User: The target is a polyketide cyclase from Intrasporangiaceae, possibly just one domain of it: MITLAQFRTDVPVTPADLYARWADVDTHPQWSTDLAWTRLDEPVRLGARGKLKPKGGPTSRFEVTELVEGRTFADTTMLPGARLTFRHHAEPTDSGARVEVTVTVSGPLSGLWARILGPAATRDGVENDLARLVALISEDADTEVAR

The starting minibinder has 79 residues: SKEENEEDFKKIFEFFKEVVEEMEKEENAENAKKMYKYAKKLYDLLIELAEDKGVDVSEYEEEMKKYYNKMKELAKKYN

Backbone model:
């Protein structure tokens, strides 16, 4: 198993708000710019399966591999000879949440996929995605208050 | 091992062909350019397995050339 990216950051939104967006899989392209579309084939649950289409790659199958309400969401994408996991975790803080994002690749061809995917590009992508998600959540909160 | 490298080659070659076929269907120019970059990385890896790891690719050479040429032609449409 190879870690492509791992980082922690404090954000001014709650773990519940983050989890709600992570678990709402069909809406991931609203904040994850590398995705053209994502969908679950069934309601979200541990082991739920779906498909995703990256803008720069072919349609792939995935599964929900970790699910702890209000805290953790992980999905695992099937690659030839490997599995690519995006794990999102949030803990409450006085001003919002501390988020940990971990991206790993496992399986016989994991070393190959680590070279193709690239650790620096992977980290930049997930950091940018988290920043966009936080902005989206904050915009919804601002709209709700202005009503 | 040589057997492991041959199996790796086959898996990557099938995936490379899939990416090129998706690129052909892609209507968005920016997305097609991303697919080209991805396909090129896969192709460079196929060459590495053939040249640096000693994989005999003679039975795949004609199909490799076909898909490489298709990839390059598709890329010209978006440049």
């Amino acid at each position: 198993m190879i870690t492509l990216a791992q980082f922690r950051t404090d954000v001014p939104v709650t773990p519940a708000d983050l989890y709600a967006r992570w678990a709402d899989v069909d809406t991931h392209p609203q904040w994850s710019t590398d995705l053209a579309w994502t969908r679950l084939d069934e309601p979200v649950r541990l082991g739920a399966r779906g498909k995703l289409k990256p803008k720069g790659g072919p349609t792939s199958r995935f599964e929900v591999t970790e699910l702890v309400e209000g805290r953790t969401f992980a999905d695992t994408t099937m690659l030839p000879g490997a599995r690519l996991t995006f794990r999102h975790h949030a803990e409450p803080t006085d001003s919002g949440a501390r988020v940990e994002v971990t991206v790993t690749v496992s399986g016989p061809l994991s070393g190959l996929w680590a070279r193709i995917l690239g650790p620096a590009a992977t980290r930049d992508g997930v950091e940018n995605d988290l920043a966009r998600l936080v902005a989206l959540i904050s915009e919804d909160a601002d709209t709700e208050v202005a009503r | 091992s040589k057997e492991e490298n041959e199996e790796d080659f086959k898996k990557i070659f099938e995936f490379f062909k899939e990416v090129v076929e998706e690129m052909e269907k892609e209507e968005n120019a920016e997305n097609a350019k991303k697919m080209y970059k991805y396909a090129k990385k896969l192709y460079d890896l196929l060459i590495e397995l053939a040249e640096d790891k000693g994989v005999d690719v003679s039975e795949y050479e004609e199909e490799m050339k076909k898909y490489y040429n298709k990839m390059k032609e598709l890329a010209k449409k978006y440049n």

Where do they meet?

Reply: The binder's first two helices lie against the target's K55 to T59 loop, the loop residues P80 and L109, and a helix carrying L112, W113, R115 and I116. All structures and effects on binding here come from prediction, not experiment. Each variant is built on the best design so far, the incumbent, and compared with it.

User: What does K41Y do in the binder's helix 2?

Reply: It is expected to hurt. The binder's K41 donates a hydrogen bond to the backbone of target I116, which a rigid tyrosine may be unable to reproduce. The variant has no reliable placement on the target, so its contacts are unknown.

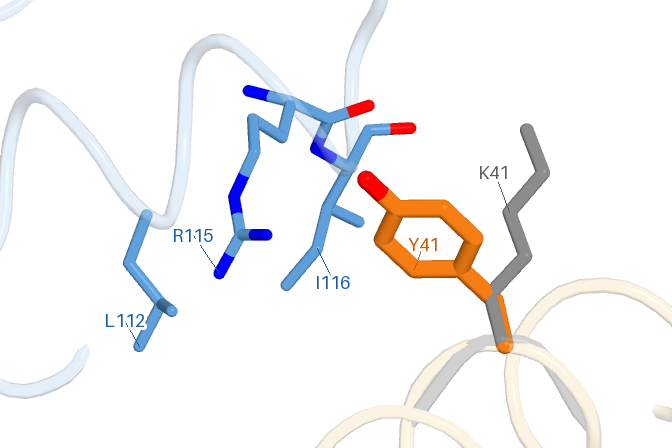
K41Y, overlaid on the earlier pose near target L112, R115 and I116, with the old side chain gray, the new one orange and target residues blue. These views use one predicted model apiece and draw its polar contacts as dashes; some don't hold up in repeat predictions, and the text doesn't count them.

User: And K34R+K41F?

Reply: Predicted binding is reduced, and the pose is again uncertain. Binder K34 only grazes target K55 and G56, and arginine keeps its charge. Phenylalanine at 41 cannot make the lysine's hydrogen bond, but neither mutation can be blamed separately.

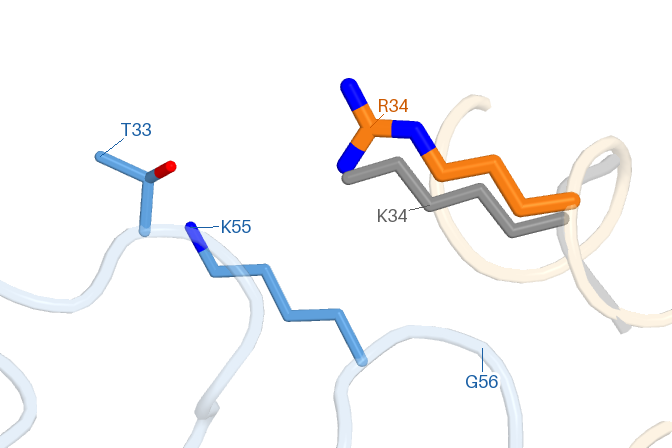
K34R, overlaid on the earlier pose near target T33, K55 and G56.

User: How about K41L+E48V, both in helix 2?

Reply: The pair is predicted to be damaging, with no trustworthy pose. Hydrophobic side chains replace both the hydrogen bond donor to target I116 and the glutamate that forms a salt bridge with target R115. Either loss could matter.

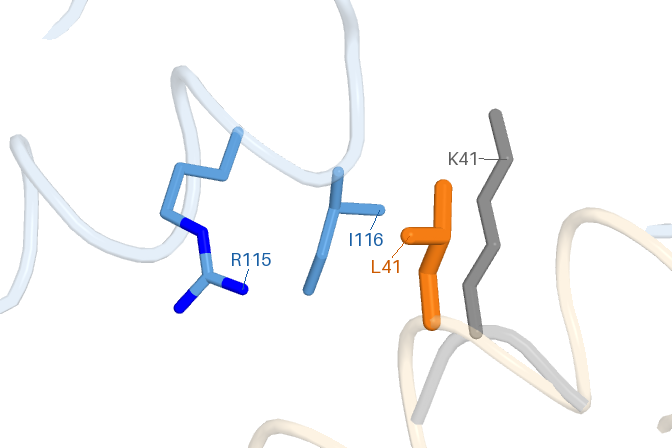
K41L beside target R115 and I116.

User: What about V19I in helix 1?

Reply: It is predicted to destabilize the complex. Binder V19 rests against target P58, where an extra methyl group may not fit, though the variant's placement is too uncertain to show a clash.

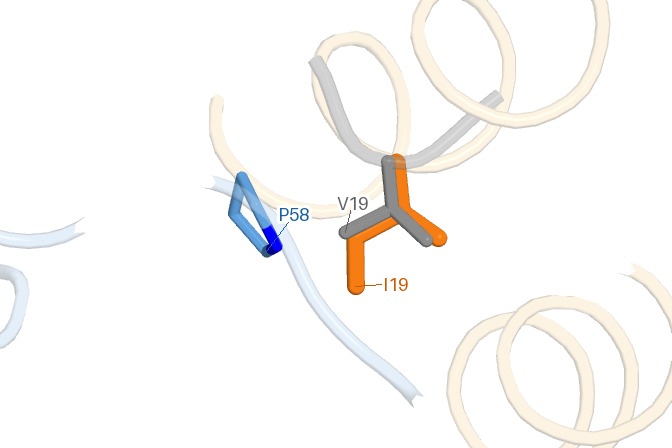
V19I beside target P58.

User: And Y38F in helix 2?

Reply: Predicted binding is greatly improved, and this becomes the incumbent. The tyrosine lies against target G57, W113 and I116, while the phenylalanine keeps the last two and meets P58 instead of G57. This largely nonpolar patch probably suits a ring with no hydroxyl to bury. Elsewhere, binder E22 gains hydrogen bonds to target T59, and binder E18 leaves P58.

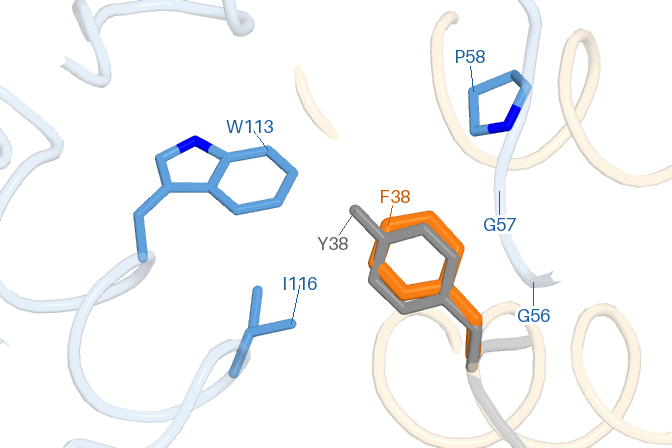
Y38F among target G56, G57, P58, W113 and I116.

User: With F38 in place, what does F15M+K34Y do?

Reply: It is expected to hurt badly, and no dependable pose emerges. Binder F15 in helix 1 fits among target P58, P80 and W113, and a flexible methionine may be a poor substitute for its flat ring. Binder K34, now against target G56, changes too and could share the blame.

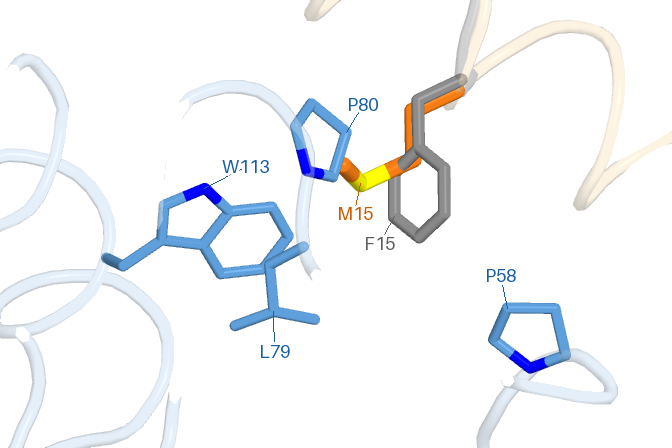
F15M, overlaid on the earlier pose near target P58, L79, P80 and W113.

User: What about M35Y+L45A in helix 2?

Reply: The pair is predicted to be advantageous and becomes the incumbent. Binder Y35 keeps the methionine's contacts with target G56 and G57 and adds a hydrogen bond to K53. Binder A45 still touches target L112 and also meets I116, perhaps because a smaller side chain lets the helices approach. Binder E22 trades target T59 for a salt bridge with K53, while binder I12 reaches W113 and E18 returns to P58. The two mutations' contributions cannot be separated.

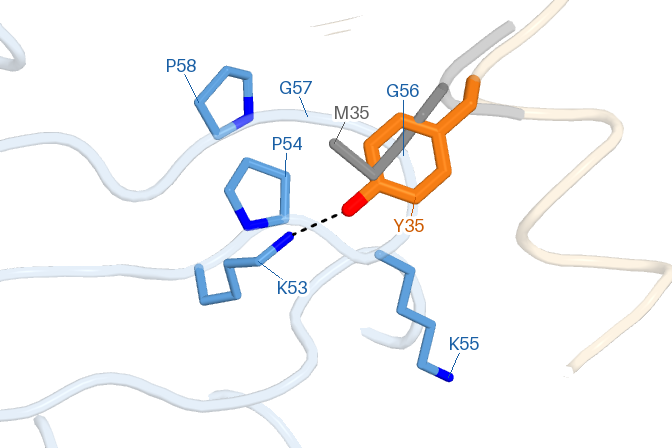
M35Y beside target K53 and the P54 to P58 stretch.

User: Building on F38, Y35 and A45, how does E22L+L42Y fare?

Reply: Predicted binding is sharply reduced. Leucine at 22 gives up the salt bridge with target K53 and the contact with P58, only brushing K55. Tyrosine at 42 touches target W113 and I116 as the leucine does, but the binder shifts: its V19 leaves P58, and its I12 moves from L109 and L112 to P80. Lost charge, added bulk or both could be responsible.

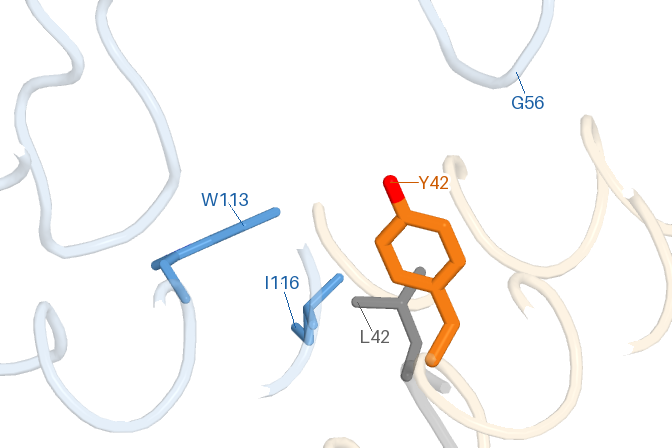
L42Y near target G56, W113 and I116.

User: And D8Y in helix 1?

Reply: It is predicted to destabilize the complex severely. The tyrosine keeps the aspartate's contact with target L109 and adds G81. However, binder I12 again leaves L109 and L112 for P80, and binder E22 loses P58. The large ring seems to gain its contact by displacing helix 1.

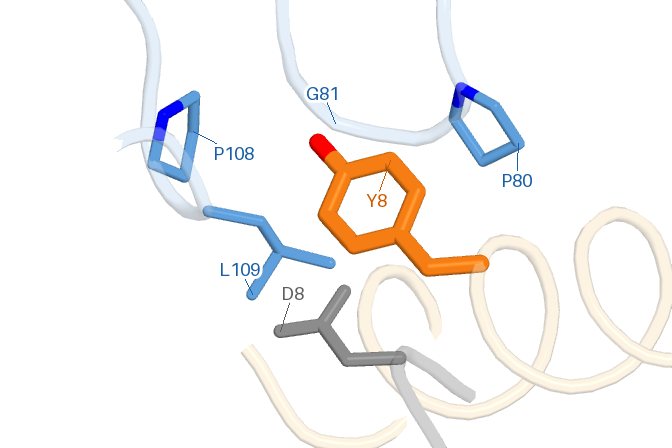
D8Y near target P80, G81, P108 and L109.

User: What does N31I do in helix 2?

Reply: It is predicted to be tolerated, with no real gain, so the incumbent stays. The asparagine lies against target K55, whereas the isoleucine just skims G56, and binder L42 loses target I116. These contacts appear to matter little here.

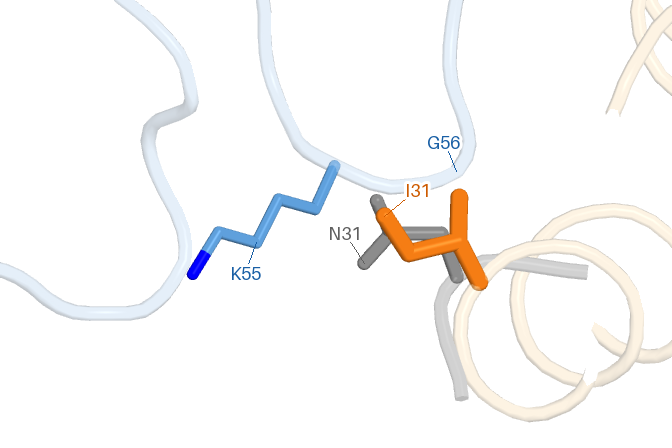
N31I near target K55 and G56.

User: And E62K in helix 3?

Reply: Predicted binding is essentially unchanged, and the mutation is not kept. Neither side chain makes lasting contact with the target, which probably explains why reversing the charge does so little.

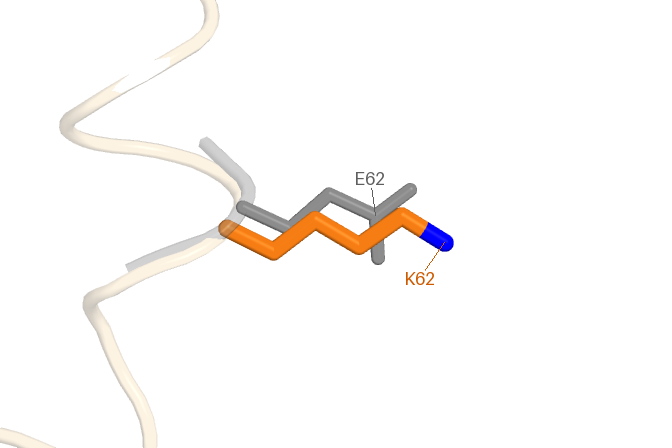
E62K, with no target residue close enough to draw.

User: How about E22R+N31W?

Reply: Together they are expected to hurt. Binder R22 still touches target P58, but it puts a positive charge near K53 and the salt bridge is gone. Binder W31 keeps target K55 and adds A36, while binder F38 loses G57. The charge reversal is a plausible cause, though the tryptophan may contribute.

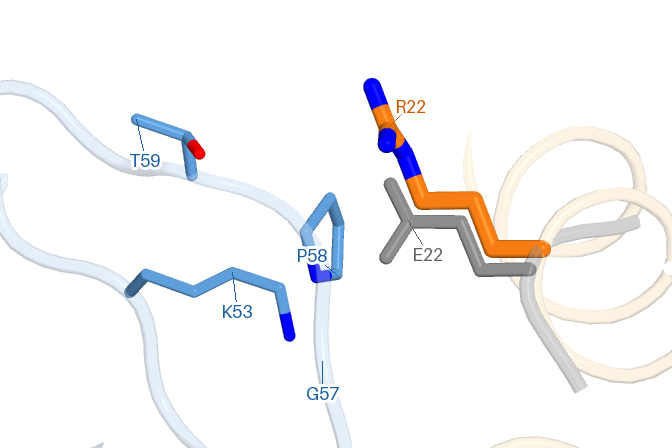
E22R near target K53, G57, P58 and T59.

User: What about F15L+K41M?

Reply: This variant is predicted to be highly damaging. Binder L15 retains target P58, P80 and W113, and M41 lies against I116, as K41 does in the incumbent. Yet binder I12 slips from L109 and L112 to P80, and binder E22 loses P58. Leucine may fill the ring's space poorly, but its effect cannot be separated from the methionine's.

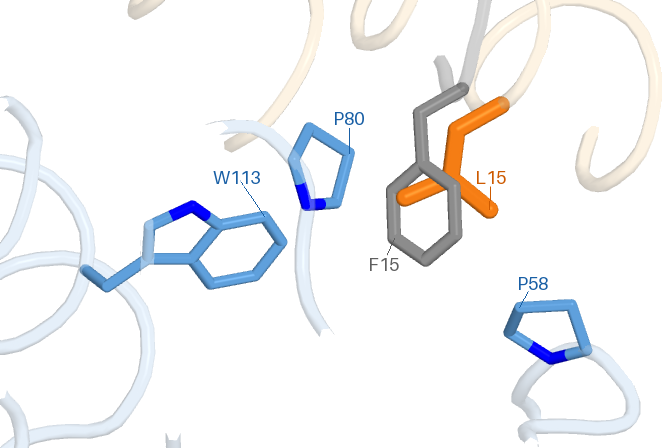
F15L among target P58, P80 and W113.

User: And E18G+K41F?

Reply: Predicted binding is much reduced. Glycine at 18 removes a contact with target P58 and tends to loosen a helix, while F41 keeps the contact with I116. Binder E22 loses both K53 and P58, and binder I12 exchanges L112 for P80. A new hydrogen bond from binder Y35 to the target's G57 backbone apparently cannot compensate.

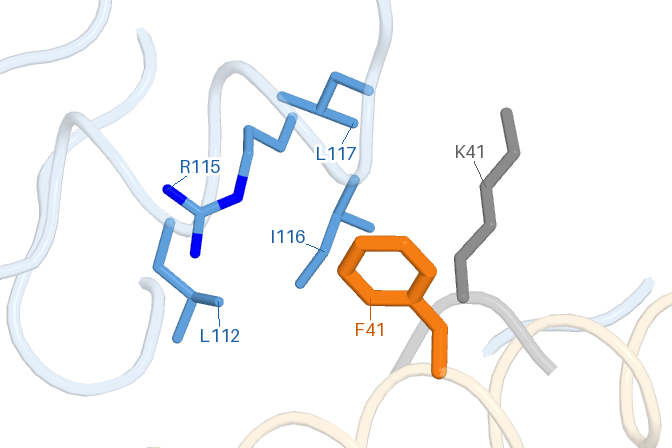
K41F near target L112, R115, I116 and L117.

User: What does E22D do?

Reply: It is expected to hurt. Aspartate keeps the charge but is one carbon shorter, and it makes only glancing contact with target K53, G57 and P58. The salt bridge and the packing against P58 both seem to need glutamate's reach.

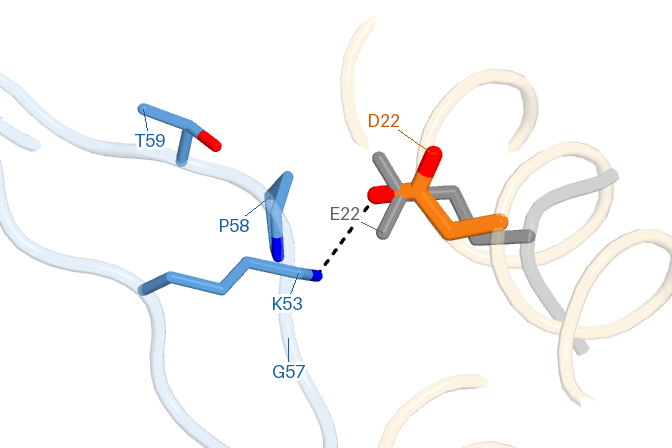
E22D near target K53, G57, P58 and T59.

User: How does F15N+E18P fare?

Reply: It is predicted to destabilize the complex strongly, and its pose is unresolved. Asparagine puts a small polar group where the binder's ring meets target P58, P80 and W113. Proline replaces another P58 contact and may kink helix 1. Either could be enough.

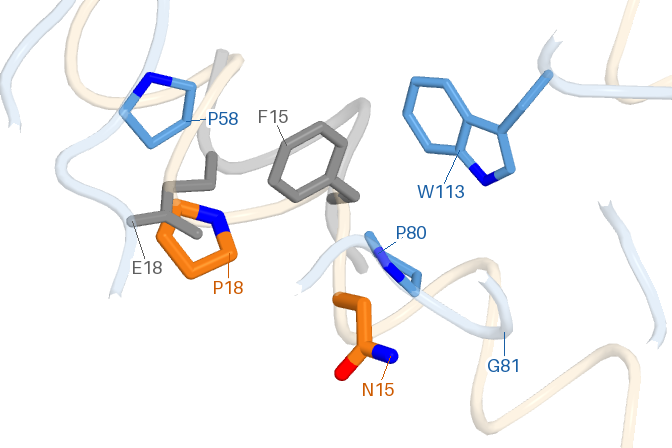
F15N+E18P, overlaid on the earlier pose near target P58, P80, G81 and W113.

User: And E26Y, in the loop after helix 1?

Reply: It is predicted to be very damaging. Neither side chain touches the target consistently, and binder K41 even regains its hydrogen bond to the I116 backbone. The contacts do not explain this result.

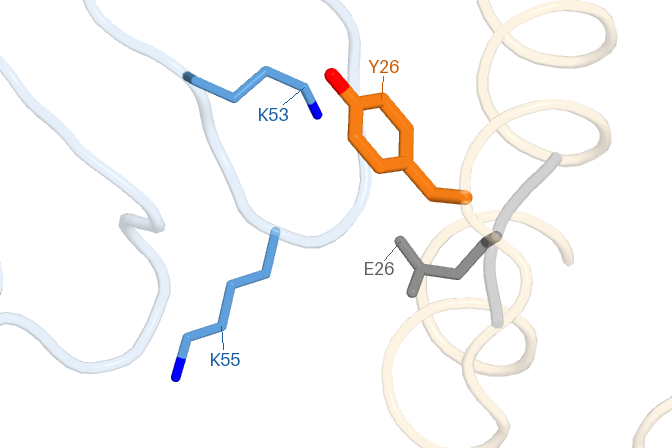
E26Y near target K53 and K55.

User: Which design is best overall?

Reply: The one carrying M35Y+Y38F+L45A, whose predicted binding is greatly improved over the start and whose interface is modelled with confidence: SKEENEEDFKKIFEFFKEVVEEMEKEENAENAKKYYKFAKKLYDALIELAEDKGVDVSEYEEEMKKYYNKMKELAKKYN

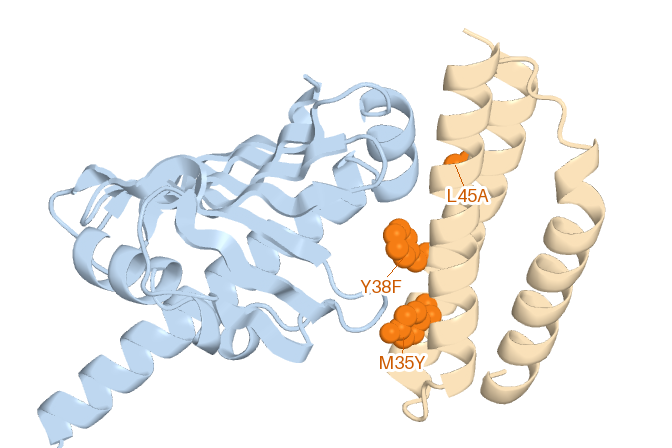
The final complex, with the target pale blue, the binder pale orange and the side chains that differ from the start as orange spheres.

User: So what does this target want from a binder?

Reply: The predictions favor a nonpolar core around target P58, P80, W113 and I116. On the binder, that means F38, the one gain traceable to a single mutation, together with F15, V19 and L42. Binder I12 is best seated against target L109 and L112, since several of the poorest variants move it toward P80. A hydrogen-bonding tyrosine at 35 and a small alanine at 45 are favored as a pair.

Around that core, the predictions favor a full-length glutamate at binder position 22 for target K53 and a lysine at 41 beside I116. The final design also pairs binder E48 with target R115 and binder K34 with target D34, though neither salt bridge is tested alone. Positions 31 and 62 each tolerate the single mutation tried there.

The predictions argue against added bulk at 8 or 19, a hydroxyl on the ring at 38, a shorter acid at 22 and tyrosine at 26 or 41. Replacing F15, putting glycine or proline at 18, or removing the negative charge at 22 also looks unfavorable, although that evidence comes only from paired mutations.